# Design review of an antibody Fv against a SiaC family protein

The starting design was an antibody Fv modelled against a bacterial SiaC family regulatory phosphoprotein domain-containing protein.

Starting design: VH: QVQLQESGPGLVKPSETLSLTCTVSGFPISFFPLHWVRQAPGKGLEWLGVILYDGTTYYNTPFTSRLTISVDTSKNQFSLKLSSVTAADTAVYYCARGKGLALDHWGQGTLVTVSS VL: EIVLTQSPDFQSVTPKEKVTITCRASQSVGDLLHWYQQKPDQSPKLLIKHISKLESGIPSRFSGSGSGTDFTLTINSLEAEDAATYYCQQLSNYPLTFGQGTKLEIK

Target: MESLKIEGSHGAFFVPFVDFNANSGRCELSGESYLENTSEFYDKLLEWLETYMENIKKPIYFNIKLTYFNTSSSRAILDILNLLKSYEDDGGQIRVNWYYEEDDLDMEEEIEDYIFDTDLDINKKAF

A model of the two together, with the target as the first chain:
Amino acid sequence: MESLKIEGSHGAFFVPFVDFNANSGRCELSGESYLENTSEFYDKLLEWLETYMENIKKPIYFNIKLTYFNTSSSRAILDILNLLKSYEDDGGQIRVNWYYEEDDLDMEEEIEDYIFDTDLDINKKAF
Amino acid sequence: QVQLQESGPGLVKPSETLSLTCTVSGFPISFFPLHWVRQAPGKGLEWLGVILYDGTTYYNTPFTSRLTISVDTSKNQFSLKLSSVTAADTAVYYCARGKGLALDHWGQGTLVTVSS
Amino acid sequence: EIVLTQSPDFQSVTPKEKVTITCRASQSVGDLLHWYQQKPDQSPKLLIKHISKLESGIPSRFSGSGSGTDFTLTINSLEAEDAATYYCQQLSNYPLTFGQGTKLEIK
């Protein structure tokens, strides 16, 4: 399978940067997420991950460097995290790092809510 | 502890290139959009452009042919170059950090005068 | 390009008064409308983001409201240190634009 790379796009909306590497299992999602069609964008990410989990079955090193995301993006991110948790439950190996600004209390609370909702061991990386 | 600081020459001759550097601290420079904004004396704020975390740039329409924004992550710096300056480019120049599609931290500003 | 038009351009105000500044967008900006304060000889400071969310450290006398194209910054009980120029800003679409500014002076 091929790696997935999406360059950030900045017309009327903010599209996050995506770099999912099929050879290493290193996955990056970074920037700001404010999309006109959120499902269209995030379904590509979910499909890529599902294909990797089905066919490659190697570890996934998922790094989240989102500094802002709107409500529709929040739901799509939950879907990604639930998918990663299901892979772990099936015996896959994952490592999830979420980078956030130390004094961004809203983001820290969001991450804690995700940990609670998914039961996923997210490593919070304050900067 | 988030800080941005502009530096560069305060006087630039007409037709030359205005070159400024913004040094940042307290955050990884590659995680946030980085903006340049200017303010002519006694006037309002004018957005110049942005460089994004992946190196993509967007420039305000009047500046697309003259403006270059670049980043040096190893130095925690990003730069502005504005070519072919005139007296109309005399302004205080600010660097600012983007977050949530707002500008949440600003440098102190540096006055650049375009004069012979 | 999205034009932001503020009203008034200038207002002379008395301490403890309620002050209202408006910002009208030439097209809908969703919730991507923000307010800045710039005191004389200082850089701008983010006051309110996403219409109504106060930035950390901003006094509760400041509030924001509105939707779509019509937005309002309110100072409920003006303090002398609130004498400044106020700008609205959008980034629902590039280019990023500011309003022309509203200058508040103490009477």
């Amino acid at each position: 399978m091929e790696s997935l790379k999406i360059e950030g796009s900045h017309g009327a909306f903010f599209v996050p940067f995506v770099d999912f590497n099929a050879n290493s299992g290193r996955c990056e999602l970074s920037g700001e997420s404010y999309l006109e069609n959120t499902s269209e964008f995030y379904d590509k990410l979910l499909e890529w991950l599902e294909t990797y989990m089905e066919n490659i079955k190697k570890p996934i090193y998922f790094n989240i460097k989102l500094t802002y995301f709107n409500t529709s993006s929040s739901r799509a991110i939950l879907d990604i995290l639930n998918l990663l948790k299901s892979y772990e439950d099936d015996g896959g190996q994952i490592r999830v790092n979420w980078y956030y600004e130390e004094d961004d209390l809203d983001m820290e609370e969001e991450i804690e809510d995700y940990i609670f909702d998914t039961d996923l061991d997210i490593n919070k990386k304050a900067f | 502890q988030v800080q941005l600081q502009e530096s560069g020459p305060g006087l630039v001759k007409p037709s030359e290139t205005l070159s400024l550097t913004c040094t940042v601290s307290g955050f990884p420079i590659s995680f946030f959009p980085l903006h340049w904004v200017r303010q002519a004396p006694g006037k309002g704020l004018e957005w110049l452009g942005v460089i994004l975390y992946d190196g993509t740039t967007y420039y305000n329409t009047p500046f697309t042919s003259r403006l270059t924004i670049s980043v040096d992550t190893s130095k925690n710096q990003f730069s502005l170059k504005l070519s072919s300056v005139t007296a109309a480019d005399t302004a205080v120049y600010y660097c600012a950090r983007g977050k949530g599609l707002a500008l949440d931290h600003w440098g102190q500003g540096t006055l650049v005068t375009v004069s012979s | 390009e999205i034009v932001l038009t503020q009203s008034p351009d200038f207002q002379s105000v008395t301490p403890k008064e309620k002050v209202t500044i408006t910002c009208r967008a030439s097209q809908s900006v969703g919730d991507l409308l923000h307010w800045y304060q710039q005191k004389p000889d200082q850089s701008p400071k983010l006051l309110i983001k996403h219409i109504s969310k106060l930035e950390s450290g901003i006094p509760s006398r400041f509030s924001g409201s509105g939707s779509g194209t019509d937005f309002t910054l309110t100072i409920n009980s003006l303090e002398a240190e609130d004498a400044a120029t106020y700008y609205c800003q959008q980034l629902s679409n590039y280019p990023l634009t500011f309003g022309q500014g509203t200058k508040l002076e103490i009477k």

All structures and binding effects described here were predicted by computation, and none was measured. Numbering runs sequentially along each chain. Binder residues carry VH or VL, and residues without a chain label are the target's.

VH P28, VH F31 and VH F32 gathered around target F127, with VH F31 also against K65 and Y99. VH R97 and VH K99 formed salt bridges to target E101, the lysine also reaching D104, and the backbone of VH G100 hydrogen-bonded to E32. VH L101 lay against target F14 and Y34, while CDR-H2 and CDR-L3 met the loop carrying H10. Each trial was compared with its parent, the best design up to that point.

Trial 1. The predicted interface for VH F31E with VL Y94L was far worse than the parent's. VH F31 had rested on target K65, Y99 and F127, and VL Y94 on H10 and F14. The variant could not be placed reliably. Removing two aromatic rings plausibly cost packing at both sites, and the pair was dropped.

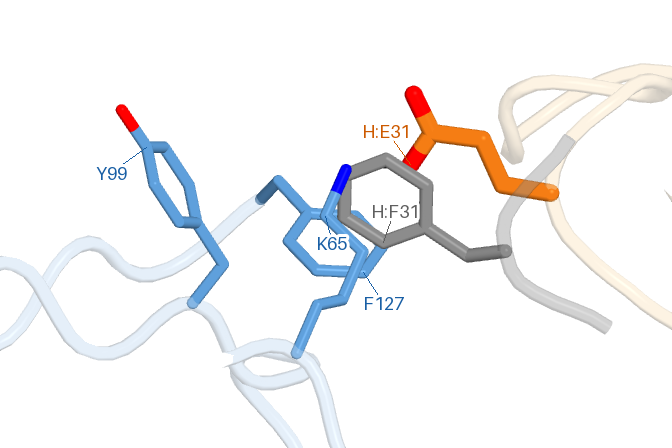
VH F31E beside target K65, Y99 and F127, with the old side chain gray, the new one orange and target residues blue. In every panel, a dashed line is a polar contact in that particular model; a bond that most other predictions lack is treated as absent in the text.

Trial 2. For VH F31M with VL L91E, predicted binding worsened. No dependable pose emerged to show new contacts. Methionine removed the ring beside target Y99 and F127, while glutamate put a charge where leucine had met F14. Either could have been responsible, and neither was kept.

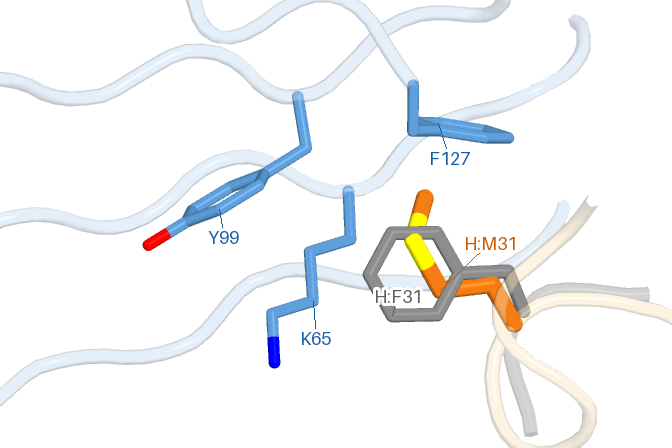
VH F31M with target K65, Y99 and F127.

Trial 3. The computed binding call for VH F32H with VL S92M was a large loss. VH F32 had sat against target T67 and F127, whereas VL S92 had only grazed A12 and F13. A more polar ring may have suited F127 poorly, but the variant's placement was too uncertain to tell. The parent stayed.

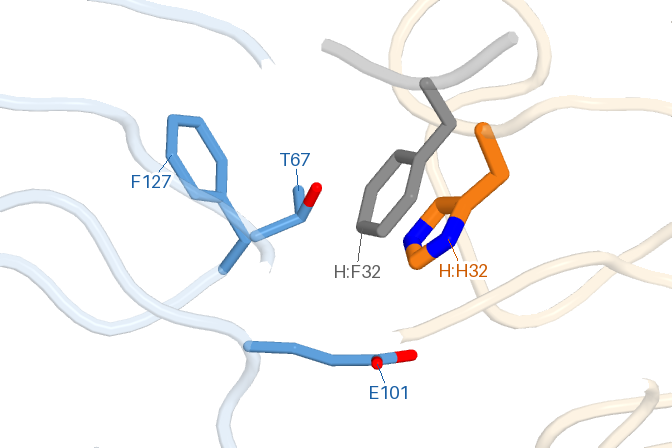
VH F32H with target T67, E101 and F127.

Trial 4. VH F31L with VL L91F was predicted to be roughly affinity-neutral. VH L31 kept K65 but no longer reached Y99 or F127, and VL F91 made no consistent contact where leucine had met F14. VH L52 and VL Y94 also lost their packing against H10. The contacts did not explain why these losses cost so little. The parent was retained.

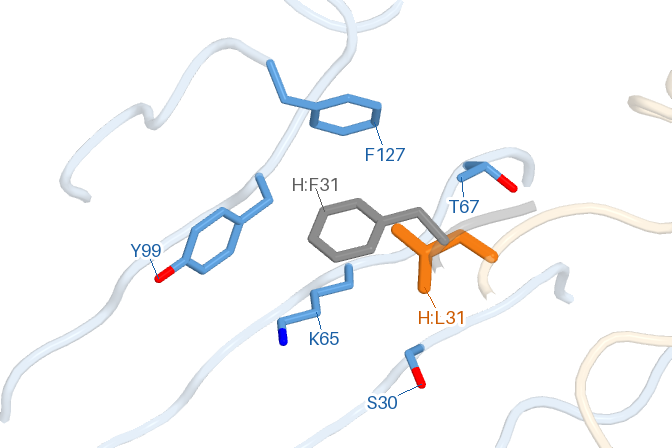
VH F31L with target S30, K65, T67, Y99 and F127.

Trial 5. The modelled binding outlook for VH F31I with VH L101W was strongly negative, and the pair was discarded. No credible pose was found. Since leucine had been tolerated at VH 31 in trial 4, suspicion fell on tryptophan crowding the space that VH L101 had occupied by target F14 and Y34, although the branched isoleucine could also have contributed.

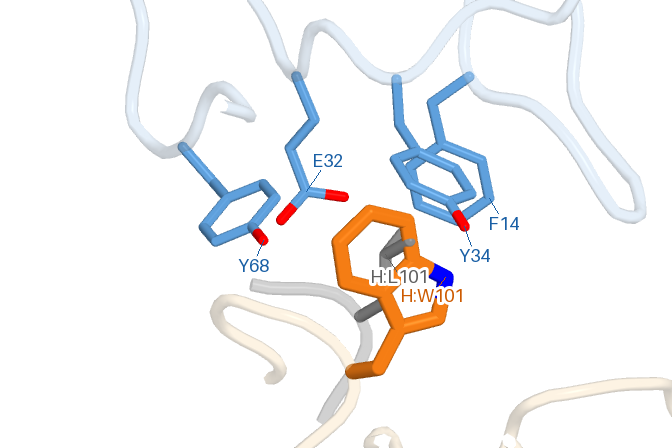
VH L101W with target F14, E32, Y34 and Y68.

Trial 6. VH F31W with VL L91H was predicted to benefit binding, and this variant became the parent. VH W31 kept K65, Y99 and F127, perhaps covering them more fully with its larger ring, and VL H91 kept F14. The gain came despite losing the salt bridge from VL K53 to D106 and the packing of VL N93 against A12 and VL Y94 against F14. Neither substitution could be credited alone.

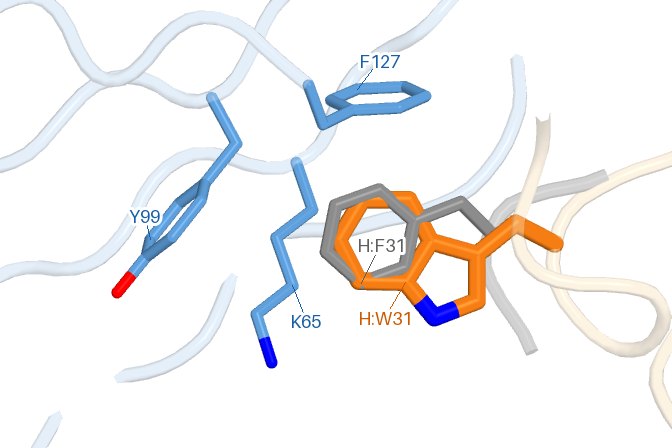
VH F31W with target K65, Y99 and F127.

Trial 7. The computed interface for VH G100V with VL S92V was much poorer than the parent's. VH G100 had hydrogen-bonded to target E32 through its backbone, while VL S92 had merely brushed A12. The variant had no trustworthy pose and was dropped. A side chain at VH 100 may have blocked the close approach or loop shape that glycine allowed.

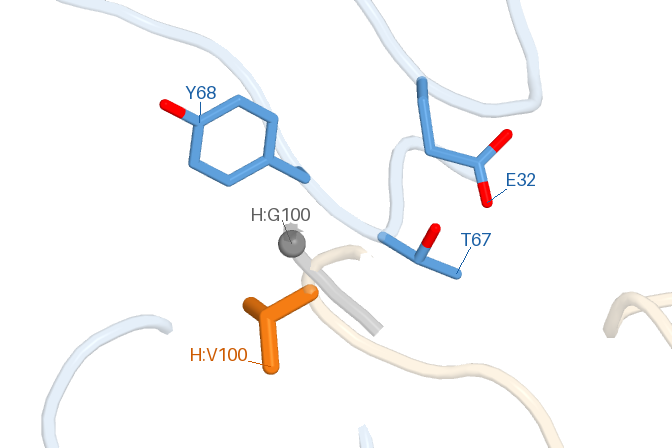
VH G100V with target E32, T67 and Y68.

Trial 8. For VH F27N with VH F32Y, predicted binding worsened sharply. VH F27 had scarcely reached target E101, but VH F32 had lain against T67, E101 and F127. The added hydroxyl might not have fitted, or losing VH F27 might have loosened CDR-H1. Without a reliable pose both remained guesses, and the parent stood.

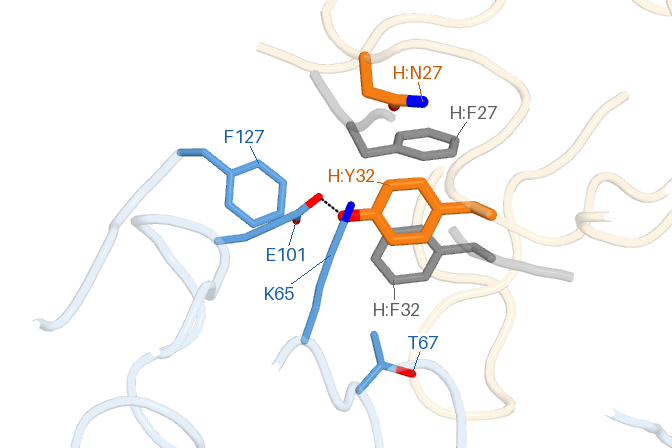
VH F32Y and VH F27N with target K65, T67, E101 and F127.

Trial 9. The modelled binding call for VH P28F with VH G100L was a large loss. The proline had touched target F127 and the glycine had bonded to E32, but their replacements could not be positioned with confidence. As in trial 7, this suggested little room at VH 100, though the glycine was again not changed alone. Neither substitution was kept.

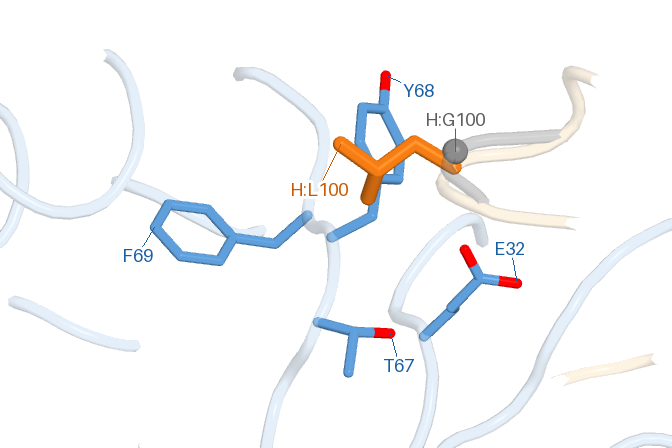
VH G100L, laid onto the parent's pose, with target E32, T67, Y68 and F69.

Trial 10. VH F32V with VL L32I was predicted to be strongly affinity-reducing and was set aside. The binding mode was left unresolved. Valine was probably too short to replace a ring spanning target T67, E101 and F127, and the altered branching at VL 32 may have disturbed its contact with Y34.

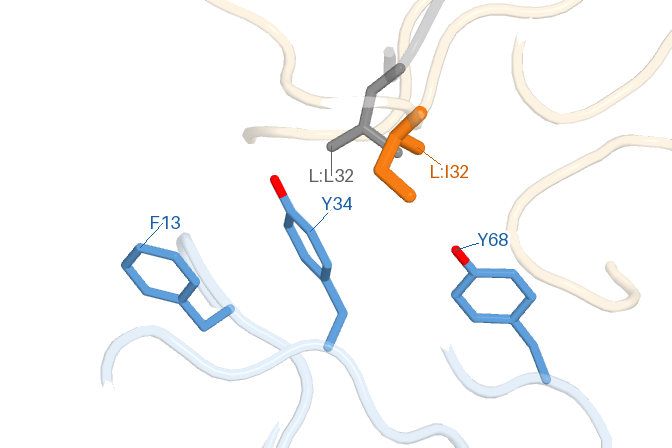
VL L32I with target F13, Y34 and Y68.

Trial 11. The computed binding outlook for VH F32L with VL Y94F was negative. VH L32 only skimmed target T67, giving up the ring's contacts with E101 and F127. VL F94 lay against H10, whereas the parent's tyrosine had met G11. Thinner packing at VH 32 was a plausible cause, as was the missing hydroxyl, and the parent was unchanged.

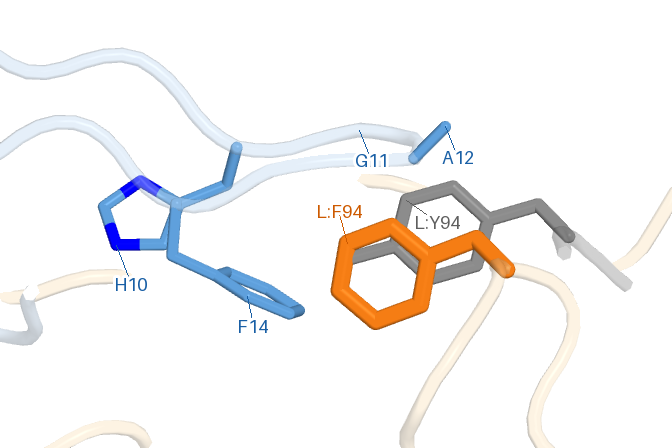
VL Y94F with target H10, G11, A12 and F14.

Trial 12. VH T56S with VL G30R was expected to be beneficial for binding, and both were carried forward. VL G30 had made no lasting contact, but VL R30 hydrogen-bonded to the backbone of target A12 and lay against F13. VH S56 gave up only a glancing touch on H10. Arginine's long, polar-tipped side chain offered a reasonable explanation, although it was not tested alone.

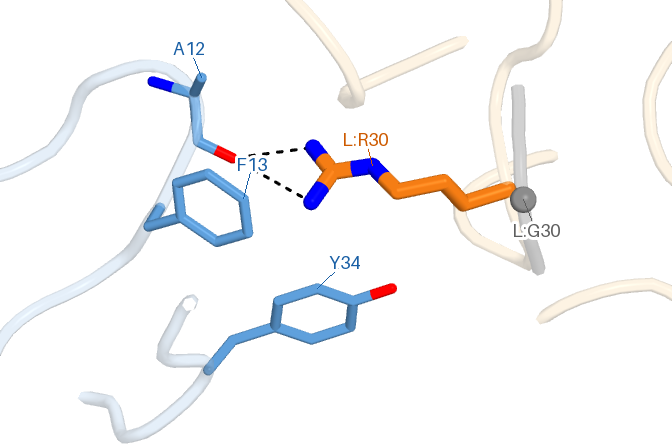
VL G30R with target A12, F13 and Y34.

Trial 13. The predicted interface for VH P33A with VH K99I was far worse than the parent's. VH A33 lost the contact that proline had by then made with H10. VH I99 met T67 and E101 but could not replace the salt bridges to target E101 and D104, a likely cost beside an acidic patch. Target E32 gained contacts with VH Y53 and VH L101 but lost its bond to VH G100, while VH P28 left F127 and VH F32 left T67. The pair was dropped.

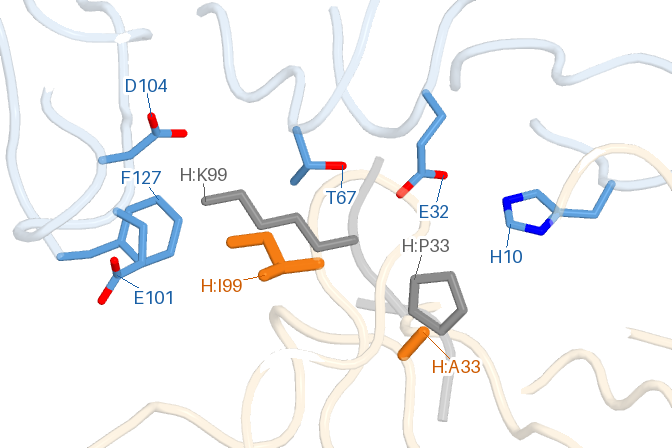
VH K99I and VH P33A with target H10, E32, T67, E101, D104 and F127.

Trial 14. For VH P28F with VH P33H, modelled binding worsened. VH F28 still met target F127, and VH H33 traded H10 for packing and a hydrogen bond with E32. VL K49 gained a salt bridge to D106. However, VH F32 came away from T67 and E101, and VH G100 lost its bond to E32, suggesting that replacing both prolines had shifted the loops. The parent was kept.

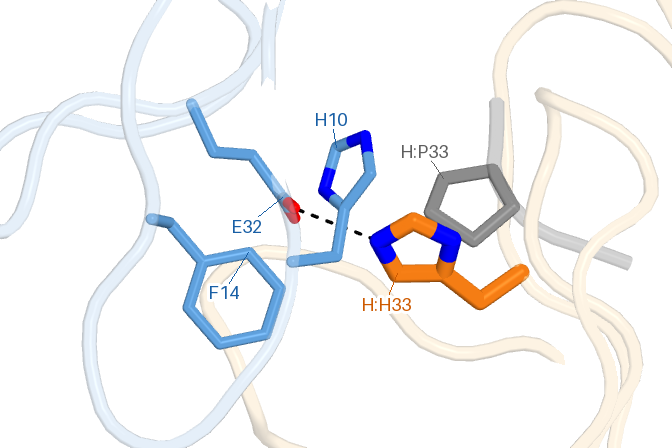
VH P33H with target H10, F14 and E32.

Trial 15. The predicted binding call for VH F32R with VH D54K was a loss. VH R32 kept T67 and formed a salt bridge to E101 but gave up F127. VH K54 reached F17 and paired with E28, where aspartate had only grazed G8. The new charge pairs apparently did not repay the lost ring, the broken bond from VH G100 to E32 and the withdrawal of VH L101 from Y34. Neither substitution was retained.

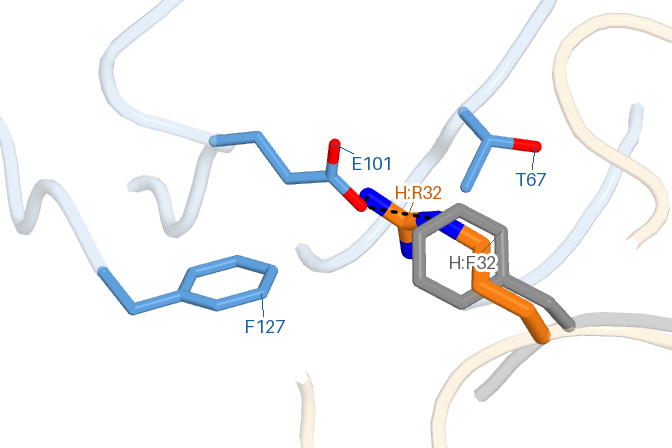
VH F32R with target T67, E101 and F127.

Trial 16. VH D54N with VH L101G was predicted to be strongly affinity-enhancing, and both were kept. VH N54 brushed target G8 just as aspartate had. VH G101 gave up leucine's packing against F14 and Y34, only skimming F14 and E32. Meanwhile VL L32 gained F14, and VL Y94 hydrogen-bonded to the backbone of H10. Removing bulk may have let VL settle closer, consistent with the tryptophan result in trial 5, but removing the charge at VH 54 could also have helped.

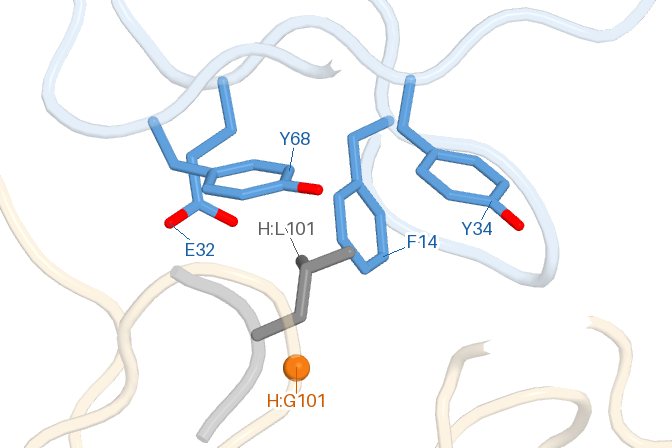
VH L101G with target F14, E32, Y34 and Y68.

The best design overall came from trial 16 and carried VH F31W, VH D54N, VH T56S, VH L101G, VL G30R and VL L91H. Its predicted binding was far better than the starting design's, and its interface was modelled with confidence.

Final design: VH: QVQLQESGPGLVKPSETLSLTCTVSGFPISWFPLHWVRQAPGKGLEWLGVILYNGSTYYNTPFTSRLTISVDTSKNQFSLKLSSVTAADTAVYYCARGKGGALDHWGQGTLVTVSS VL: EIVLTQSPDFQSVTPKEKVTITCRASQSVRDLLHWYQQKPDQSPKLLIKHISKLESGIPSRFSGSGSGTDFTLTINSLEAEDAATYYCQQHSNYPLTFGQGTKLEIK

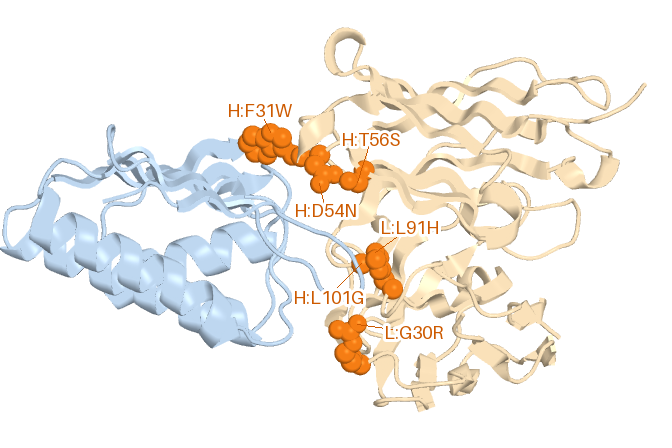
The whole final complex, with the target pale blue, the binder pale orange and side chains that differ from the start as orange spheres.

The predictions favored aromatic cover around target F127, with tryptophan at VH 31 and phenylalanine at VH 32 alongside VH P28. They favored basic residues at VH 97 and VH 99 facing the acidic patch of target E101 and D104, glycine at VH 100 presenting its backbone to E32, and minimal bulk at VH 101. Along the target loop from H10 to F14, the preferred design combined packing and hydrogen bonds through VL R30, VL L32, VL H91 and VL Y94. Elsewhere, VL D31 bonded to Y34 and VL K53 again paired with D106.

The predictions disfavored every variant that replaced VH F32, VH K99, VH G100 or either CDR-H1 proline, or that enlarged VH 101. Added salt bridges did not compensate when packing at VH 32 and the backbone bond to E32 were disrupted. Because all substitutions came in pairs, these preferences for single positions remained inferences.